Side-chain swaps in a minibinder against a SLAP domain-containing protein

The target was a SLAP domain-containing protein from Bacillaceae.

Target sequence: MQKLAFESAWDRTLAEKDRHEIERVFSGIHAEGKEGYQAVLLKTAFNHKREFLITVLLNNYSKIPMSLLGKKVVYKEKNRTIGEFESAYTLEIPAETSMPWTFIFPAGSLIDPLDGDSGELIIS

Starting minibinder: MPTVEEVIDKLVKAMKKLPSSFPFVAFVQDFVQNGATPEEAKEDFKEEFPEYYNEEEFEKLLQ

Backbone model:
Amino acid sequence: MQKLAFESAWDRTLAEKDRHEIERVFSGIHAEGKEGYQAVLLKTAFNHKREFLITVLLNNYSKIPMSLLGKKVVYKEKNRTIGEFESAYTLEIPAETSMPWTFIFPAGSLIDPLDGDSGELIIS
Amino acid sequence: MPTVEEVIDKLVKAMKKLPSSFPFVAFVQDFVQNGATPEEAKEDFKEEFPEYYNEEEFEKLLQ
Repeated sequence: MQKLAFESAWDRTLAEKDRHEIERVFSGIHAEGKEGYQAVLLKTAFNHKREFLITVLLNNYSKIPMSLLGKKVVYKEKNRTIGEFESAYTLEIPAETSMPWTFIFPAGSLIDPLDGDSGELIIS
Repeated sequence: MPTVEEVIDKLVKAMKKLPSSFPFVAFVQDFVQNGATPEEAKEDFKEEFPEYYNEEEFEKLLQ
């Protein structure tokens, strides 16, 4: 059965209303029969350093832990690659576990302008 | 010298008044992932959350 978990920094800092929003998104994922992983977009923003922040719920539907270390992270809008980087994140998502995470694209790393339309985060 | 955990605990207390925690969560996630020093965290916090920055409280944090 799929579980919702929070990395330590998230668990300590997440306000109750934002935790409830993530719980609501998790309750709607319908994990039965799914395989592989999925990133469900929660929020995008820019910080004061002009870094692009993408917060997702990472759903690992497999029976194998998924590590973010060394993965290629790509953000696309429709058919356009907006940005990409190689992850140095140490997060490991347990088997059959969903965890929220924020991916941070360095300032100036976006190779095409954002439209603000629905986007997709791809991890490989 | 404060530990990463002690710095996080004090930042959480300072930020409980925020209407949304996502920017702060991203900040703390990044602080831990990058292994930032307390001094680096102070300068970054001041720039990102200037309206919540209190010099006296942060100097206590770094002692």

All structures and outcomes here were computed from predictions of the binding interface, and none was measured.

Round 1 tried F24L in the binder's second helix, where Phe24 rested against target Thr13. The swap was expected to make little difference, and the starting design remained the current lead. Leucine still met Thr13, suggesting that this contact did not need an aromatic ring.

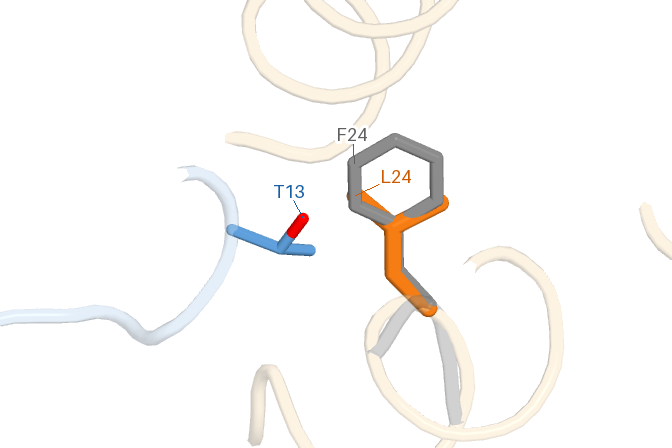
F24L beside target Thr13, with the old side chain gray, the new one orange and the target blue. Dashes in these pictures mark polar contacts in a single prediction; some don't hold up in repeat predictions, and the text doesn't count them.

Round 2 made F22R. Binder Phe22, on the same helix, sat among target Trp10, Leu14, Asp18, Ile22, Lys43 and Thr55. This was expected to hurt badly, and the binder could not be placed reliably. A charged side chain probably suited this partly nonpolar pocket poorly.

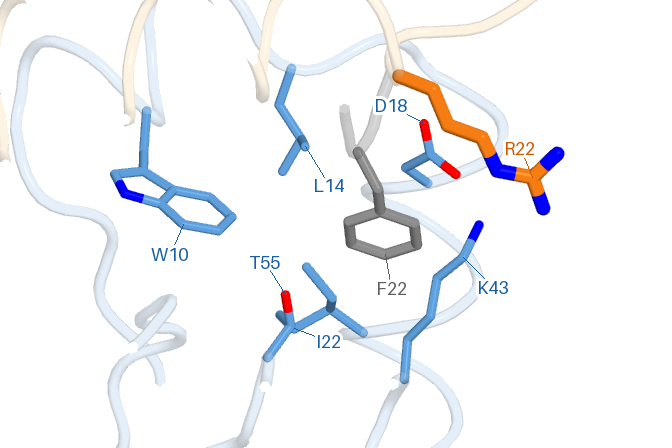
F22R among target Trp10, Leu14, Asp18, Ile22, Lys43 and Thr55.

Round 3 combined E5D+I8R+Q29I. Binder Glu5 formed a salt bridge with target Arg12, and binder Ile8 lay against that arginine. Binder Gln29 touched target Trp101 and hydrogen-bonded to target Trp10 and the Thr102 backbone. The set was expected to hurt severely. No dependable complex emerged; losing the glutamine's hydrogen bonds was a plausible cause, though not an isolated one.

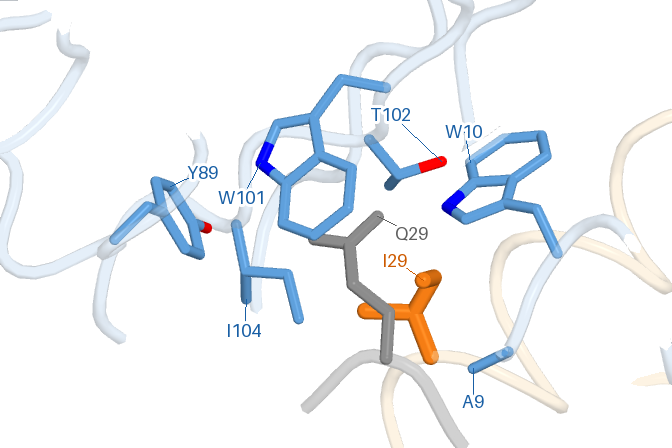
Q29I near target Trp10, Trp101 and Thr102.

Round 4 tested E5D+A14L+F24L. Binder Glu5 paired with target Arg12, binder Ala14 had no steady partner, and binder Phe24 met target Thr13. Together the swaps were expected to help, and this became the current lead. Asp5 kept the salt bridge and added packing and a backbone hydrogen bond with Arg12, while binder Leu14 stayed off the interface and Leu24 only grazed Thr13. Since F24L alone had been neutral, the gain may have come from either of the other swaps or from the combination.

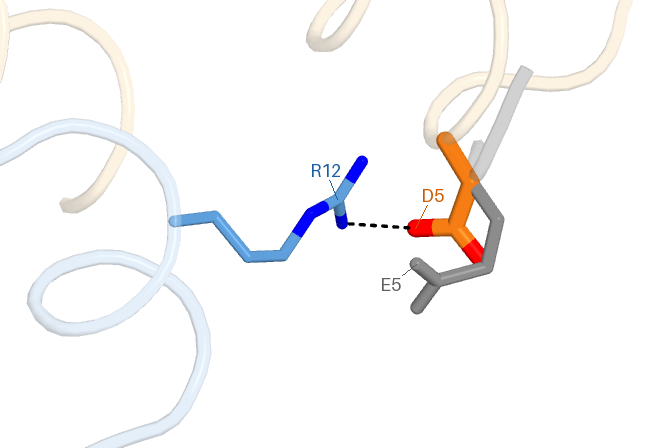
E5D beside target Arg12.

Round 5 introduced P19W+S21W. The backbone of binder Pro19, in a loop, hydrogen-bonded to target Lys17. Binder Ser21, opening the second helix, bonded to target Asp18 and the Ala15 backbone. The pair was expected to hurt greatly and left the binding position uncertain. Tryptophan was probably too bulky for the serine's close fit, although either swap could have been responsible.

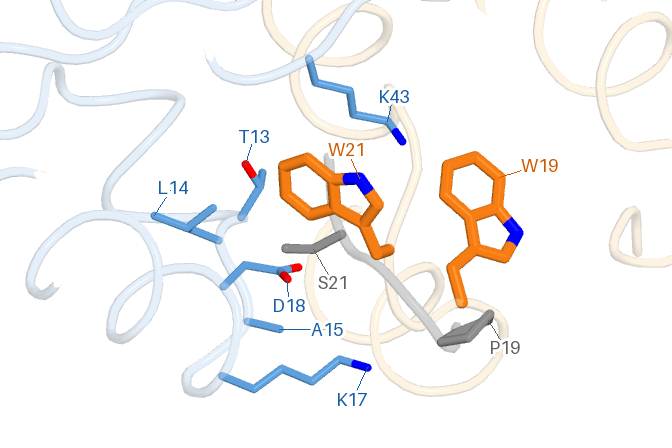
P19W+S21W laid onto the earlier design's pose, near target Leu14, Ala15, Lys17 and Asp18.

Round 6 made F22T, replacing the binder's ring in the pocket lined by target Trp10, Leu14 and Ile22. Threonine was expected to hurt. It lost those three contacts and only brushed target Asp18, Lys43 and Thr55, apparently too short to fill the space.

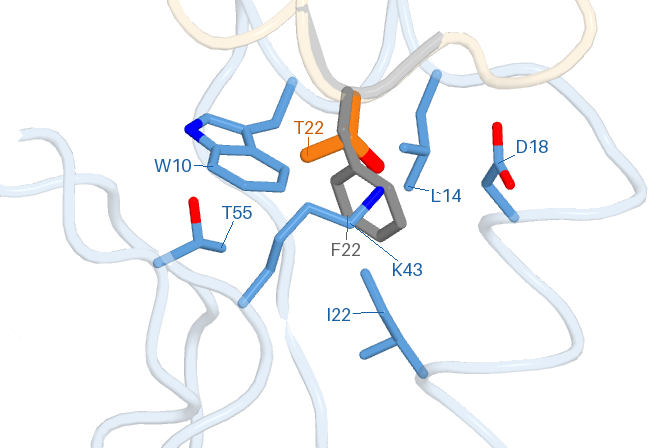
F22T with target Trp10, Leu14, Asp18, Ile22, Lys43 and Thr55.

Round 7 tried I8V+L24H+E48D. The binder's Ile8 touched target Arg12, its Leu24 grazed target Thr13, and its third-helix Glu48 lay against target Asn47 while hydrogen-bonding to His48. The combination was expected to hurt. Val8 and His24 made similar contacts, but the shorter Asp48 held His48 without reaching Asn47, and binder Pro19 lost its bond to target Lys17. Either loss may have contributed.

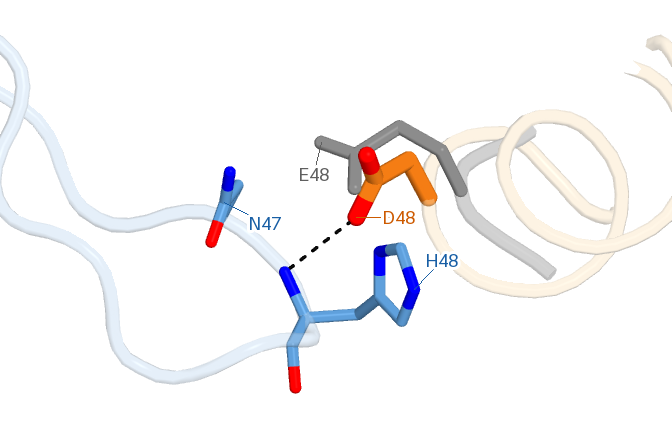
E48D beside target Asn47 and His48.

In round 8, S20P+A26L+V28I changed binder Ser20, which skimmed target Lys17 and Asp18; binder Ala26, which faced target Thr102; and binder Val28, which met target Ala9 and Thr13. These swaps were expected to hurt substantially, and no trustworthy arrangement was found. Crowding by the larger side chains or a loop constrained by proline could have explained it.

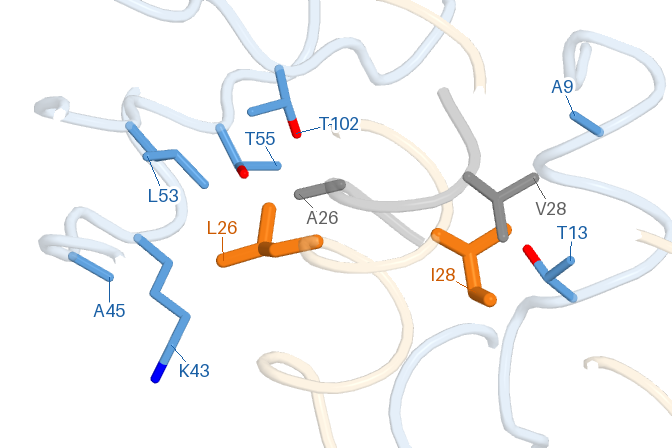
A26L and V28I near target Ala9, Thr13, Leu53, Thr55 and Thr102.

Round 9 tested Q29F alone, at the binder glutamine that bonded to target Trp10 and Thr102. It was expected to hurt severely, and again the binder had no reliable placement. Neither phenylalanine nor the earlier isoleucine could supply an amide's hydrogen bonds, which pointed to a need for polar chemistry here despite the aromatic surroundings.

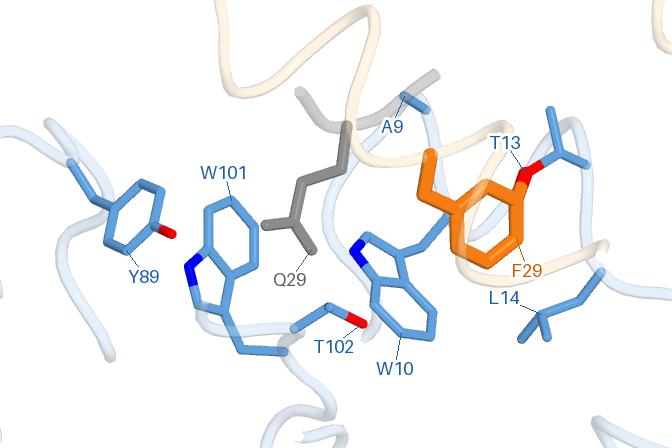
Q29F among target Trp10, Tyr89, Trp101 and Thr102.

Round 10 made K10L in the binder's first helix, where Lys10 had no steady contact with the target. The swap was expected to help greatly and joined the current lead. Leu10 had no steady contact either, so the interface did not explain the gain. Better helix stability or packing within the binder was one possibility.

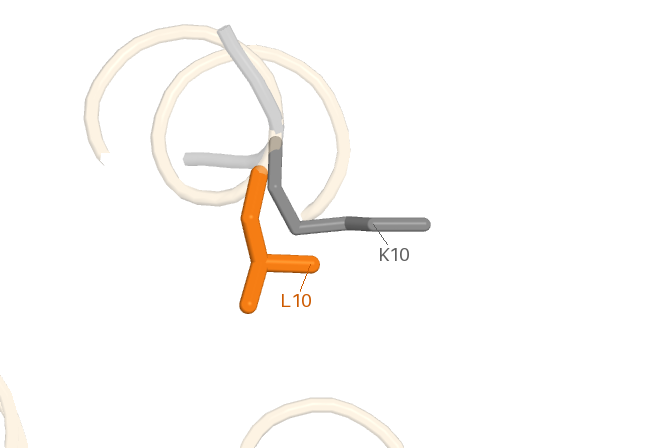
K10L on the binder, with no target residue close enough to draw.

Round 11 tried F22K, with binder Phe22 then nestled against target Trp10, Asp18, Ile22, Lys43 and Thr55. Lysine was expected to hurt. It formed a salt bridge with target Glu21 but gave up the ring's packing. As with arginine and threonine, polar chemistry seemed a poor exchange for a filled pocket.

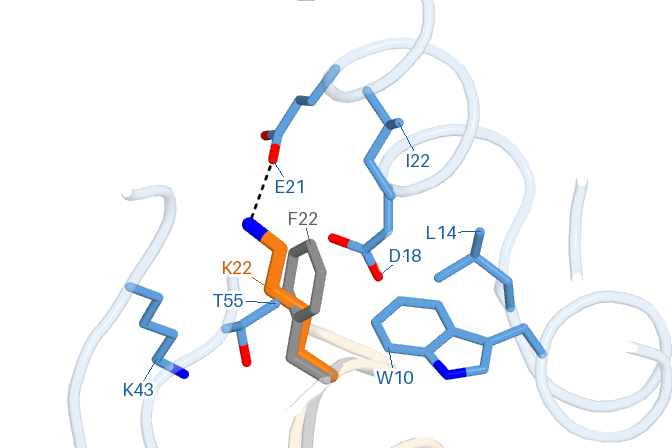
F22K near target Trp10, Asp18, Glu21, Ile22 and Lys43.

Round 12 combined S20D+V25A+D44A. Binder Ser20 brushed target Asp18, binder Val25 touched target Trp10, Thr13 and Leu14, and binder Asp44 formed a salt bridge with target Lys49. Little net change was expected, and the current lead stood. Asp20 paired with target Lys43 but sat near the like-charged Asp18, Ala25 kept only Trp10, and Ala44 lost the bridge. With extra packing elsewhere on the binder's second helix, gains and losses may have cancelled.

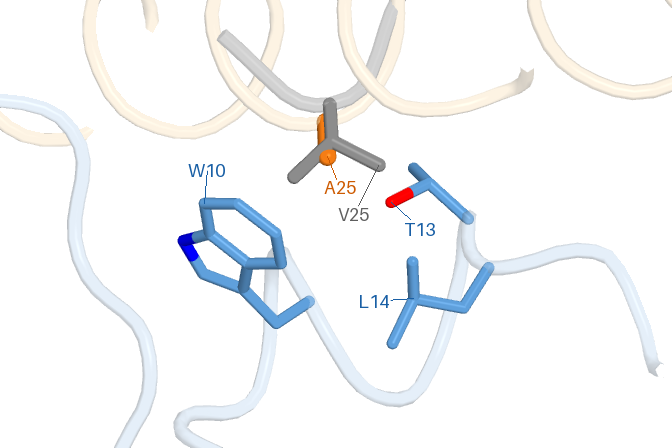
V25A beside target Trp10, Thr13 and Leu14.

Round 13 put P19V+S20M into the binder's loop, where Pro19 and Ser20 lightly touched target Lys17 and Asp18, respectively. This was expected to hurt. Val19 just reached target Ala15, and Met20 still only skimmed Asp18. Such faint contacts explained little; proline may have been holding the loop in a useful shape.

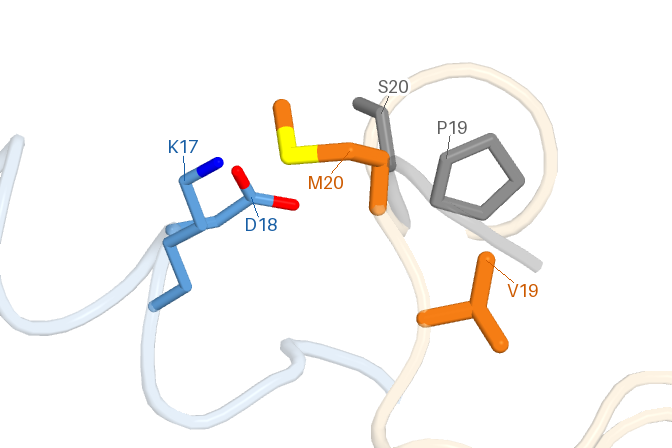
P19V+S20M near target Lys17 and Asp18.

Round 14 made V25T, where binder Val25 lay against target Trp10, Thr13 and Leu14. It was expected neither to help nor to hurt, and was not kept. Threonine, similar in shape to valine, retained Trp10 and hydrogen-bonded to Thr13, perhaps offsetting the lost nonpolar contact.

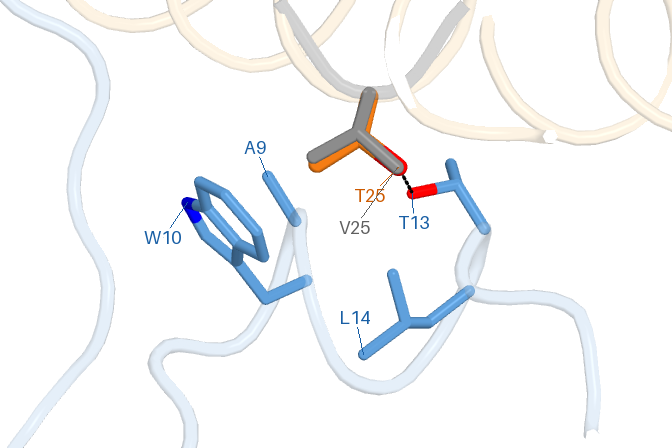
V25T with target Ala9, Trp10, Thr13 and Leu14.

Round 15 tested M1G+M15G, at the binder's amino terminus and in its first helix. Neither methionine had a steady target partner. The pair was expected to help and was carried into the current lead. Neither glycine engaged the target. Elsewhere, binder Leu24 and Asp44 gained packing against target Thr13 and His48, respectively, while binder Asp5 and Val28 lost some. These mixed shifts offered no clear explanation.

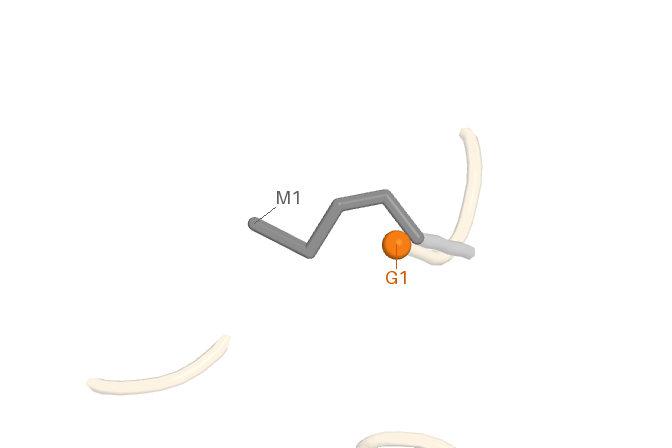
M1G on the binder, with no target residue near enough to show.

Round 16 tried Q33M+E48D. Binder Gln33 lay against target Tyr89 and Trp101 and hydrogen-bonded to Thr90, while binder Glu48 engaged target Asn47 and His48. The swaps were expected to hurt. Met33 kept the aromatic neighbours but lost the Thr90 bonds, and Asp48 again fell short of Asn47. Both losses could have mattered, and neither was tested alone.

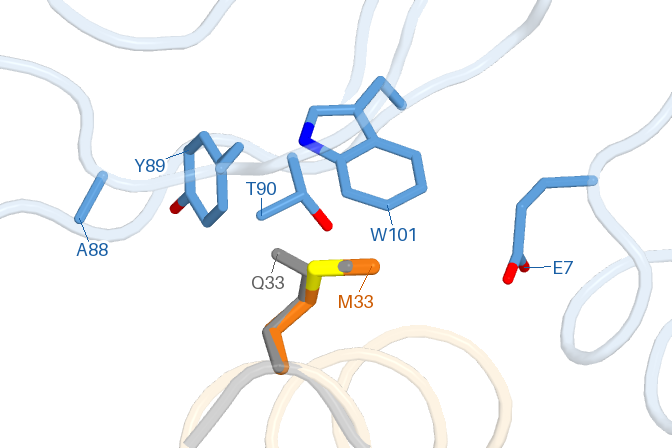
Q33M near target Tyr89, Thr90 and Trp101.

Round 17 made E47H in the binder's third helix, where Glu47 leaned on target His48. No appreciable effect was expected, and the current lead was unchanged. Histidine made the same contact, suggesting that the negative charge was dispensable.

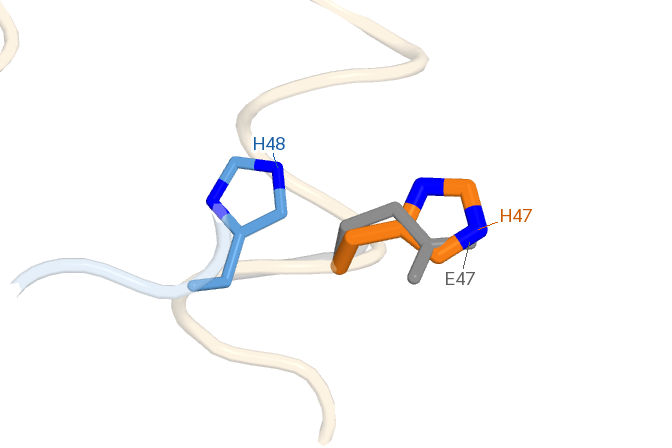
E47H beside target His48.

The best design overall carried M1G+E5D+K10L+A14L+M15G+F24L, a set expected to help greatly relative to the start.

Final sequence: GPTVDEVIDLLVKLGKKLPSSFPLVAFVQDFVQNGATPEEAKEDFKEEFPEYYNEEEFEKLLQ

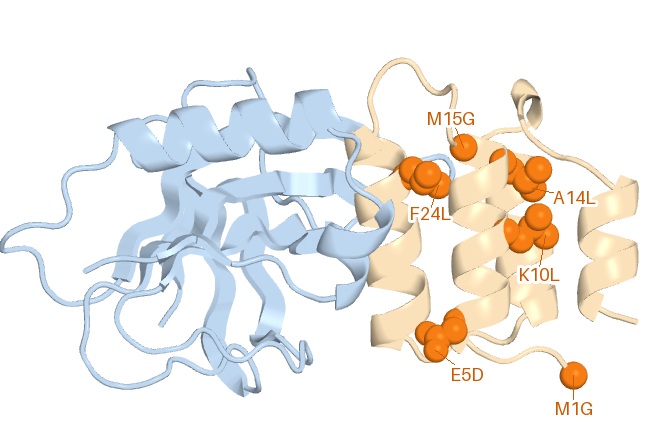
The final complex, with the target pale blue, the binder pale orange and side chains that differ from the start shown as orange spheres.

The predictions favored an interface built on the binder's second helix. Phe22 suited the pocket around target Trp10 and Ile22, and Gln29 supplied an amide for target Trp10 and Thr102; single swaps supported both. Combined swaps gave weaker support for a small, hydrogen-bonding binder Ser21 at target Ala15 and Asp18, a compact binder Ala26 at target Thr102, and a polar binder Gln33 at target Thr90. On the flanks, the favored designs kept an acid at binder position 5 for target Arg12, proline at 19, and the reach of glutamate at 48 for target Asn47 and His48. Binder positions 24, 25 and 47 tolerated some variation, and swaps away from the interface, especially K10L, were worth exploring. The predictions argued against charged or small polar residues at binder position 22, nonpolar ones at 29 and, less certainly, added bulk at 19, 21, 26 and 28.